# Designing a minibinder against NrdR

The target is the transcriptional repressor NrdR from Archaea.

Target sequence: MQCPYCDSQSSKVIDSRDTGGNVRRRRECSECERRFTTYETAEKLDIKIIKSDGTEEQFDENKIIEGVTRAAEKTSLTDSEIEEVVDEAKKSVRGEKEIRSKEIGEAVKKALKKRDEVAYMRFASVYDSFDDAESFLREAEQLQKN

Starting binder sequence: SSIIRRLLIEELIEVIRLAIKVLKIIRKAGGGSEELKKKVYKIFQYPIYKILVKIQEEEQKEKEEEEEEEEANQ

Here is the predicted structure of the unmutated complex.
């Protein structure tokens, strides 16, 4: 947590309490010893998802976590790396009111691809509806060259 | 294991090529509704997924063998 007075990244929590939907924390900077208050709240993205068939649903982070975890099964990806994939996808859509399902899928695929190529393809095989089957073929051919 | 992984990747490529060929035939025939395309996708989705799981299993076996060799050499 960056100190608002001296820009130190080091502080300690000296008090915490629940304030009706968030946690208020009193912090003390380890460098300048000044005190400041921070608030923590659960993130909930209020985003409408437009699916390829035109139907709508609410963004649900847990669906993304489930899909990534399944694709990472039997790999060396750690829980921390799985969390990074989910966070990257959330970051790419944060602030939007409405997005296409494809946009979330592309964000997840991009994050997976730089970490594990086969996990990426496993996720893509479930998430894609063959709209881009030629691209999927190219990815499979890349596996062959390794 | 390297040979098995390679053969699985070749199988994956062949299945995807077949799916693309079927989709092209449907489009050329002029009856390529989105509903029919989704059915074709579902038919090929499971075989593709199953092959990818097998590739992951082979990669995991290779990593476990490498770790065992490294431990034995310490």
């Amino acid at each position: 947590m960056q100190c608002p007075y001296c820009d130190s990244q080091s502080s300690k929590v000296i008090d915490s309490r629940d304030t009706g939907g968030n946690v208020r924390r009193r912090r003390e900077c380890s460098e300048c010893e000044r005190r400041f208050t921070t608030y923590e709240t659960a993130e909930k993205l209020d985003i409408k998802i437009i699916k390829s068939d035109g139907t709508e649903e609410q963004f649900d982070e847990n669906k993304i976590i489930e899909g990534v975890t399944r694709a990472a099964e039997k790999t060396s990806l750690t829980d921390s790396e799985i969390e990074e994939v989910v966070d990257e996808a959330k970051k790419s859509v944060r602030g939007e009111k409405e997005i296409r399902s494809k946009e979330i899928g592309e964000a997840v695929k991009k994050a997976l691809k730089k970490r594990d190529e086969v996990a990426y393809m496993r996720f893509a095989s479930v998430y894609d509806s063959f709209d881009d089957a030629e691209s999927f073929l190219r990815e499979a051919e890349q596996l062959q060259k390794n | 294991s390297s040979i098995i992984r390679r053969l699985l990747i070749e199988e994956l490529i062949e299945v995807i090529r077949l799916a693309i060929k079927v989709l092209k035939i449907i489009r050329k025939a002029g009856g390529g509704s989105e509903e029919l395309k989704k059915k074709v996708y579902k038919i090929f989705q499971y075989p593709i997924y199953k092959i990818l799981v097998k590739i992951q299993e082979e990669e995991q076996k290779e990593k476990e063998e490498e770790e065992e060799e490294e431990e034995a050499n310490q």

Every structure and binding outcome here is a computer model's prediction, not a laboratory measurement.

## 1. E10→D + L52→I

What do two conservative swaps, one on each binder helix, do to the starting design?

Prediction: The modelled interaction gets weaker, and the binder sits differently. Binder L52 lay against target M121 and R122, whereas I52 meets S125 and V126. Binder E10 only grazed target Q144, but D10 forms a salt bridge with target K74. Even similar side chains can rearrange an interface. The start remains the working design.

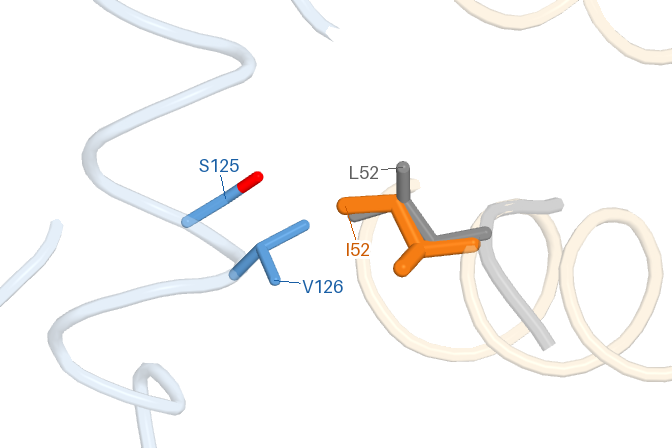
L52→I near target S125 and V126, with the old binder laid onto the new pose, the old side chain gray, the new one orange and target residues blue. Here and below, any dashes link polar atoms that lie close in one sampled model; the discussion ignores those that don't recur across predictions.

## 2. L52→N + I55→Q

How do two amides compare with two hydrophobic side chains on binder helix 2?

Prediction: The variant is much less likely to bind, by the model, which cannot place it reliably. Binder L52 covered target M121 and R122, and I55 covered target V118. Amides are costly to bury without hydrogen-bond partners, so they probably suit this patch poorly.

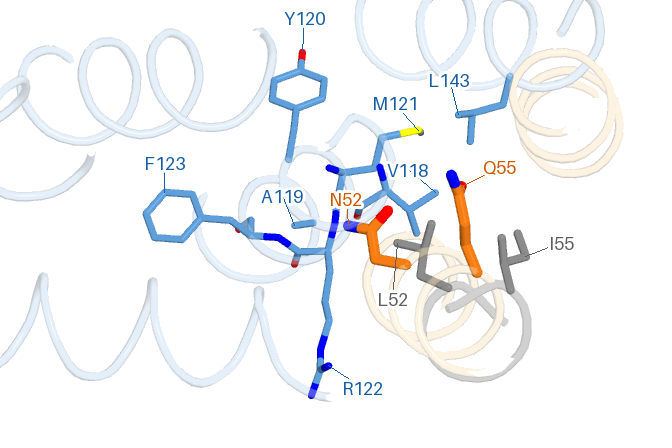
L52→N + I55→Q laid onto the earlier pose, near target V118, M121 and R122.

## 3. R5→G + I9→T + I16→V + E59→K

What follows from three smaller side chains on helix 1 and a charge reversal on helix 2?

Prediction: Binding is predicted to suffer greatly, and the pose is uncertain. Binder I9 rested on target L143 and Q144, and I16 on F136 and L137, while binder R5 and E59 were peripheral. Reduced hydrophobic cover or a helix loosened by glycine could be responsible.

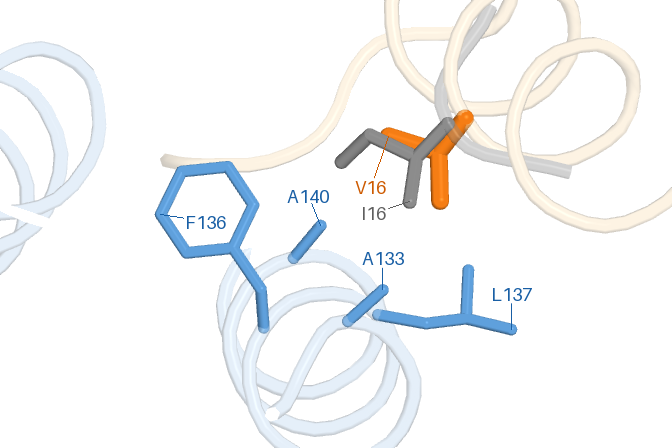
I16→V laid onto the earlier pose, near target A133, F136, L137 and A140.

## 4. E10→P + Y41→L

What if proline enters helix 1 while leucine replaces a helix 2 tyrosine?

Prediction: The modelled interaction becomes far weaker, with no dependable placement. Binder Y41 hydrogen-bonded to the backbone of target S125, V126 and D128, which leucine's side chain cannot do. Binder E10 made little contact, but proline there may disrupt the helix.

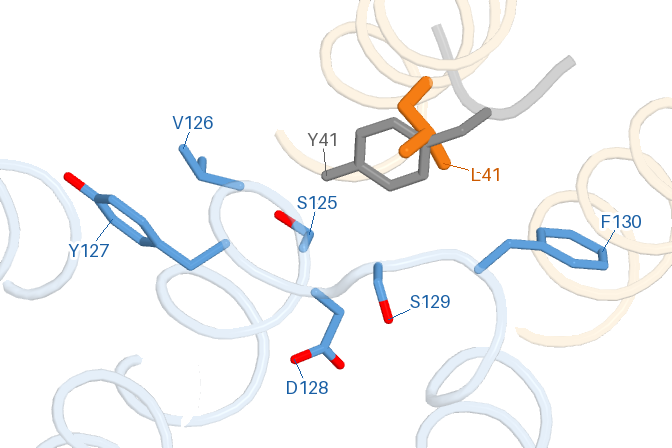
Y41→L beside target S125 through F130.

## 5. L12→V + Y41→Q

How does glutamine fare at binder position 41, alongside valine at 12?

Prediction: These swaps are predicted to impair binding severely. Binder L12 touched target A140, and the Y41 ring lay along target D128, S129 and F130. Valine has less reach and glutamine lacks a ring, but without a reliable new pose, lost packing is only a possible cause.

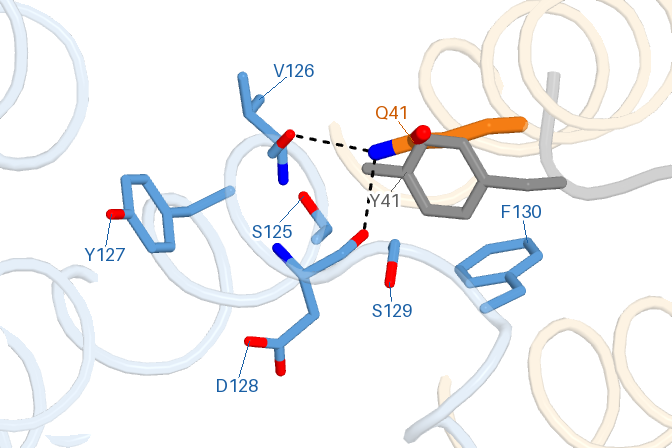
Y41→Q beside target S125 through F130.

## 6. R17→K + I55→S + E57→G + E59→D

What happens when two charge-preserving swaps accompany a serine and a glycine?

Prediction: The model finds binding much less likely and settles on no clear arrangement. Binder R17 formed a salt bridge with target E141, while binder I55 and E57 met target V118 and K74. Serine and glycine offer less surface and favor helices less, so they may matter more than the conservative swaps.

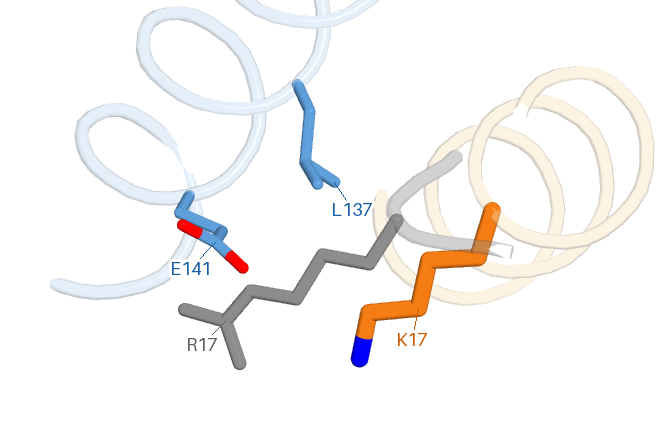
R17→K with target L137 and E141.

## 7. R5→I + I16→Y + A19→L + L52→Q

How does the target respond to isoleucine, tyrosine and leucine on helix 1, plus glutamine on helix 2?

Prediction: Computed binding falls sharply, and the new contacts cannot be trusted. Binder I16 sat against target F136 and L137, where tyrosine may be too large. Binder Q52 would put an amide beside target M121. Binder R5 and A19 scarcely reached the target, so their part is unclear.

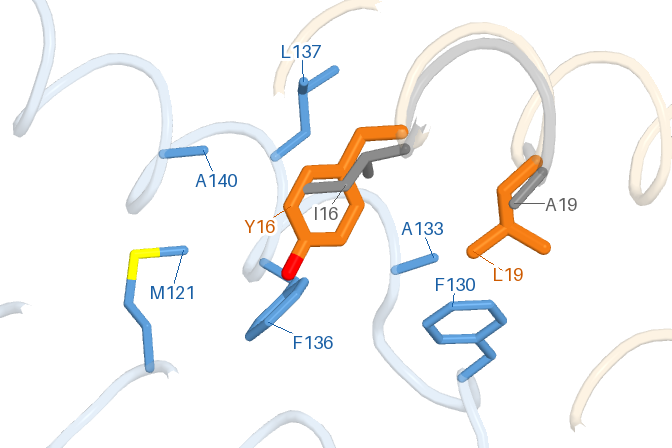
I16→Y + A19→L laid onto the earlier pose, near target F130, F136 and L137.

## 8. I16→V + Y49→D

What comes of trimming binder position 16 and placing an acid at 49?

Prediction: The modelled interaction gets much stronger. Binder Y49 hydrogen-bonded to target R122 and leaned on V126, whereas D49 forms salt bridges with target R70 and R122. Binder V16 still meets target F136 and L137. Elsewhere, binder L52 gains contact with target V118, and binder V53 and Q56 with target K74.

Matching an acid to two arginines is the likeliest explanation, although neither swap is tested alone. Both enter the working design.

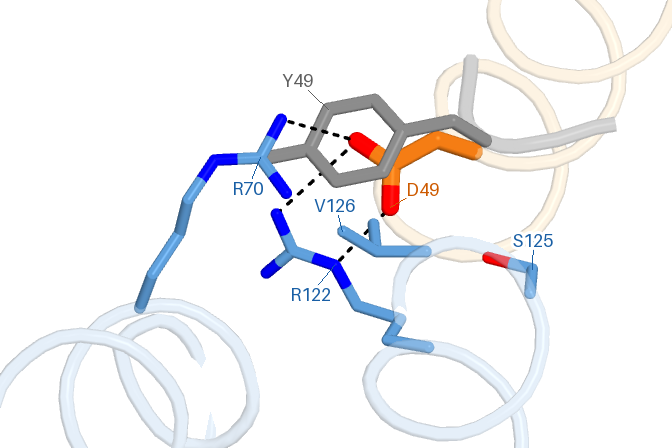
Y49→D with target R70, R122, S125 and V126.

## 9. I9→R + L23→K + L52→E + K63→Q

What if three hydrophobic binder residues become charged and a lysine becomes neutral?

Prediction: The variant is far less likely to bind, by the model, and has no convincing pose. Binder I9, L23 and L52 touched target L143, F130 and M121 respectively, all probably poor neighbors for a charge. Binder K63 had also supplied a hydrogen bond to target S76.

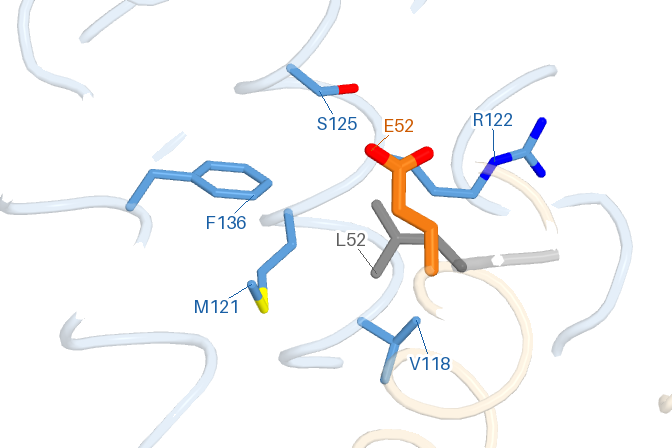
L52→E laid onto the earlier pose, near target V118, M121 and R122.

## 10. I9→V + Y41→I + D49→Y + Q56→G

How does restoring tyrosine at 49 combine with three smaller side chains?

Prediction: Modelled binding weakens greatly. Binder Y49 hydrogen-bonds to the backbone of target R70, but the salt bridges to R70 and R122 disappear. Binder G56 lacks glutamine's hydrogen bonds to target A71 and R122, while binder V9 and I41 keep their predecessors' neighbors. The lost polar contacts plausibly outweigh new backbone hydrogen bonds elsewhere.

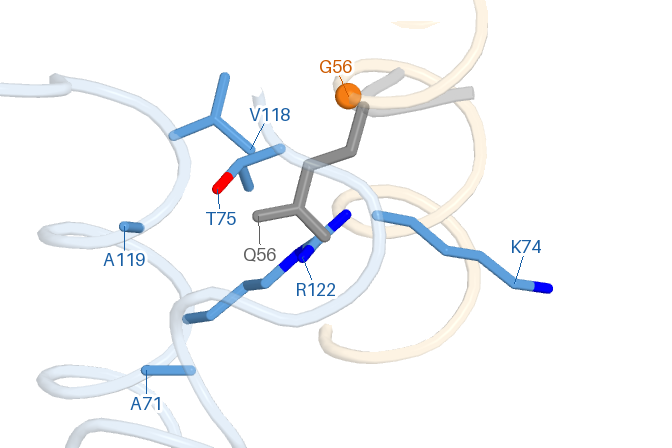
Q56→G with target A71, K74, V118 and R122.

## 11. I9→F + D49→L

What do an aromatic ring at binder position 9 and leucine at 49 bring?

Prediction: They are predicted to impair binding greatly, and the binder adopts another pose. Binder F9 meets target R122, whereas I9 met L143 and Q144. Binder L49 merely brushes target A133. The vanished aspartate salt bridges may have helped set the binder's orientation.

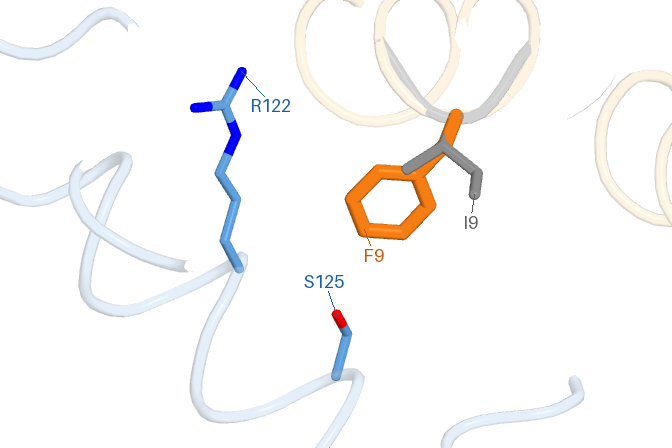
I9→F near target R122 and S125, with the old binder laid onto the new pose.

## 12. F44→W + Q45→H + I48→L + I55→M

What happens when four helix 2 residues change shape but keep broadly similar chemistry?

Prediction: Binding becomes much less likely in the model, with no trustworthy placement. Binder F44 and I48 met target F130, Q45 hydrogen-bonded to the target backbone at S125 and V126, and I55 touched target V118. This surface may demand particular shapes as well as suitable polarity.

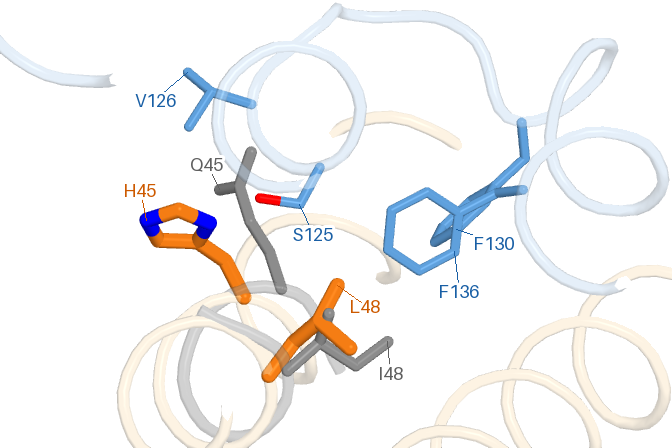
Q45→H + I48→L with target S125, V126, F130 and F136.

## 13. A19→L + Q60→L

What does a new leucine on each helix do?

Prediction: The pair is predicted to improve binding. Binder A19 had no consistent partner, but L19 reaches target F130, plausibly burying more of its ring. Binder L60 rests against target S76, giving up glutamine's contact with T75 and hydrogen bond to the S76 backbone. Either leucine could drive the gain, and both join the working design.

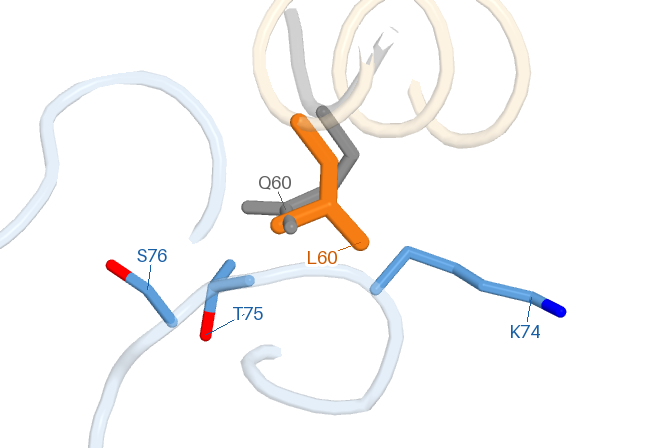
Q60→L with target K74, T75 and S76.

## 14. Y41→K + I43→K + Q56→G + E59→K

How do three lysines and a glycine affect the working design?

Prediction: The variant is more likely to bind, by the model. Binder E59 sat near the like charge of target D116, so K59 may relieve repulsion. Binder K41 retains only target F130 among the tyrosine's partners, and position 43 has no stable contact before or after.

Binder G56 gives up hydrogen bonds to target A71 and R122, binder L52 and I55 lose their packing against target V118, and binder K63 loses its hydrogen bond to target S76. The contacts therefore explain the gain poorly. All four swaps are carried forward.

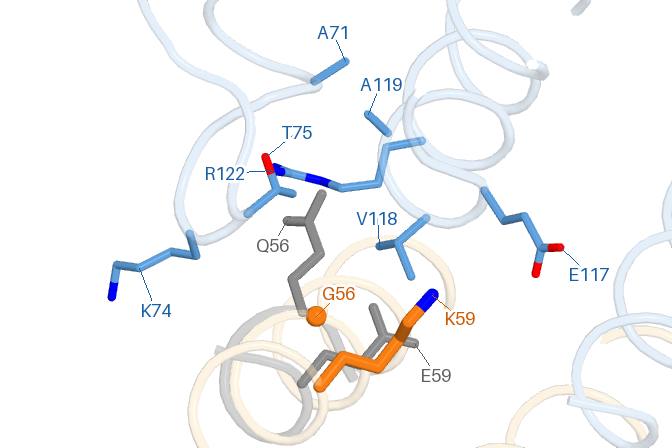
Q56→G + E59→K with target A71, K74, E117, V118 and R122.

## 15. R5→D + F44→L

What results from reversing the charge at binder position 5 and removing the ring at 44?

Prediction: The modelled interaction gets much weaker, leaving the pose unresolved. Binder R5 hydrogen-bonded to the backbone of target N146, which aspartate is unlikely to reproduce. Binder F44 only skimmed target F130, though it might support the binder's own fold. These modest contacts do not fully explain the drop.

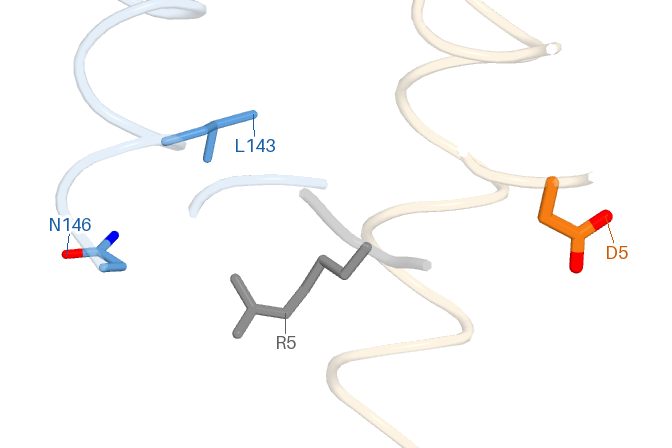
R5→D laid onto the earlier pose, near target L143 and N146.

## 16. E10→R + I13→W + L52→E + E57→L

What if helix 1 gains arginine and tryptophan while leucine and glutamate trade places on helix 2?

Prediction: Expected binding drops steeply, and no reliable pose emerges. Binder I13 fitted among target L137, A140, E141 and Q144, where tryptophan may be crowded. Binder E52 would bring a charge beside target M121, and L57 cannot keep glutamate's salt bridge with target K74.

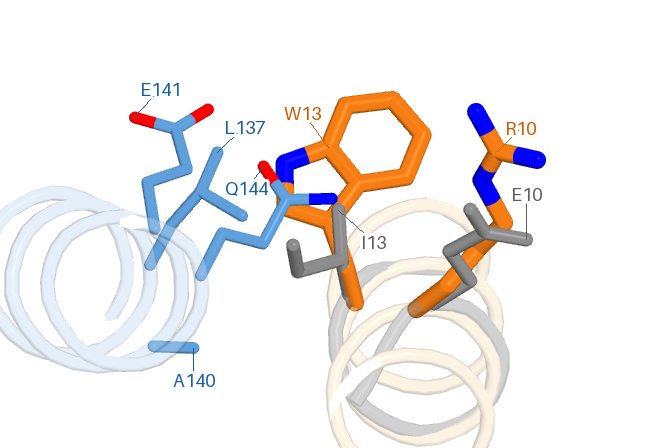
I13→W + E10→R laid onto the earlier pose, near target L137, A140, E141 and Q144.

## 17. K41→I + D49→Y

How do isoleucine and tyrosine compare with two charged binder residues?

Prediction: The model makes this variant less likely to bind. Binder I41 touches target S129 as well as F130. Binder Y49 exchanges the salt bridge with target R122 for a hydrogen bond and contact with R122 and V126, and binder V53 loses target K74. Charge pairing seems to count for more here than added surface.

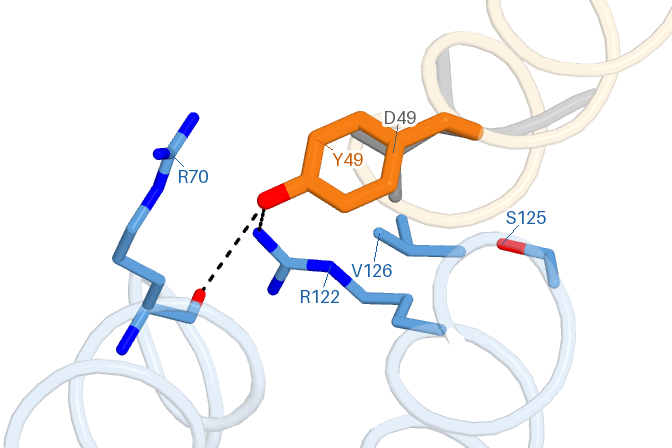
D49→Y with target R70, R122, S125 and V126.

## 18. I20→M + K41→R + D49→G + L60→F

What does glycine at binder position 49 do alongside three swaps of similar character?

Prediction: The combination is predicted to impair binding. Binder M20 and F60 keep the same target neighbors, and R41 adds contact with target S129 and a hydrogen bond to the F130 backbone. Binder G49 loses the salt bridge with target R122, the most plausible cause. The working design stays unchanged.

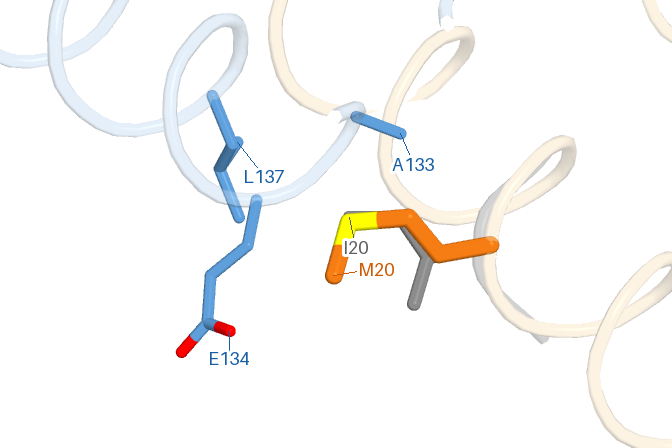
I20→M with target A133, E134 and L137.

## What this target wants from a binder

The best design is variant 14, which is far more likely to bind than the start, by the model. It carries I16→V + A19→L + Y41→K + I43→K + Y49→D + Q56→G + E59→K + Q60→L.

Final binder sequence: SSIIRRLLIEELIEVVRLLIKVLKIIRKAGGGSEELKKKVKKKFQYPIDKILVKIGEEKLKEKEEEEEEEEANQ

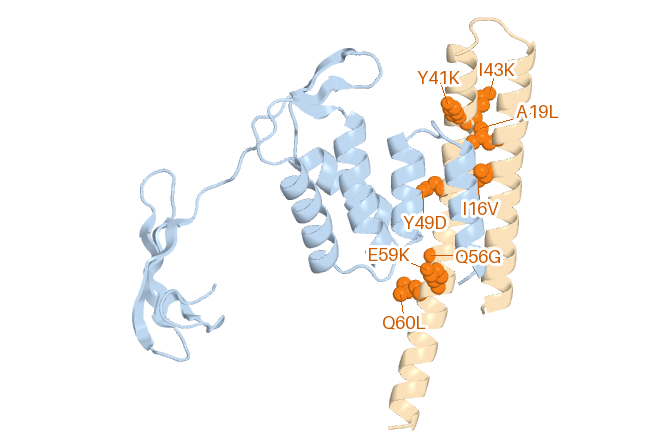
The whole final complex, with the target pale blue, the binder pale orange and side chains that differ from the start as orange spheres.

The predictions favor a hydrophobic face of moderately sized side chains. Binder I9, L12, I13, V16 and I20 follow the target helix from A133 to Q144. Binder L19 and I48 cover target F130, and binder L52 lies against target M121 and R122.

Around that face, they favor complementary charges, most clearly aspartate at binder position 49 opposite target R122. Every variant that removes it fares worse. Binder R17 and E57 pair with target E141 and K74, while binder R5 and Q45 hydrogen-bond to the target backbone. Binder positions 41 and 56 appear more adaptable, accepting lysine and glycine in the best design.

Because swaps always come in groups, these preferences are inferences. With that limit, the predictions argue against polar or charged residues at binder positions 9 and 52, polar ones at 55, large aromatics at 9, 13 and 16, and proline within helix 1.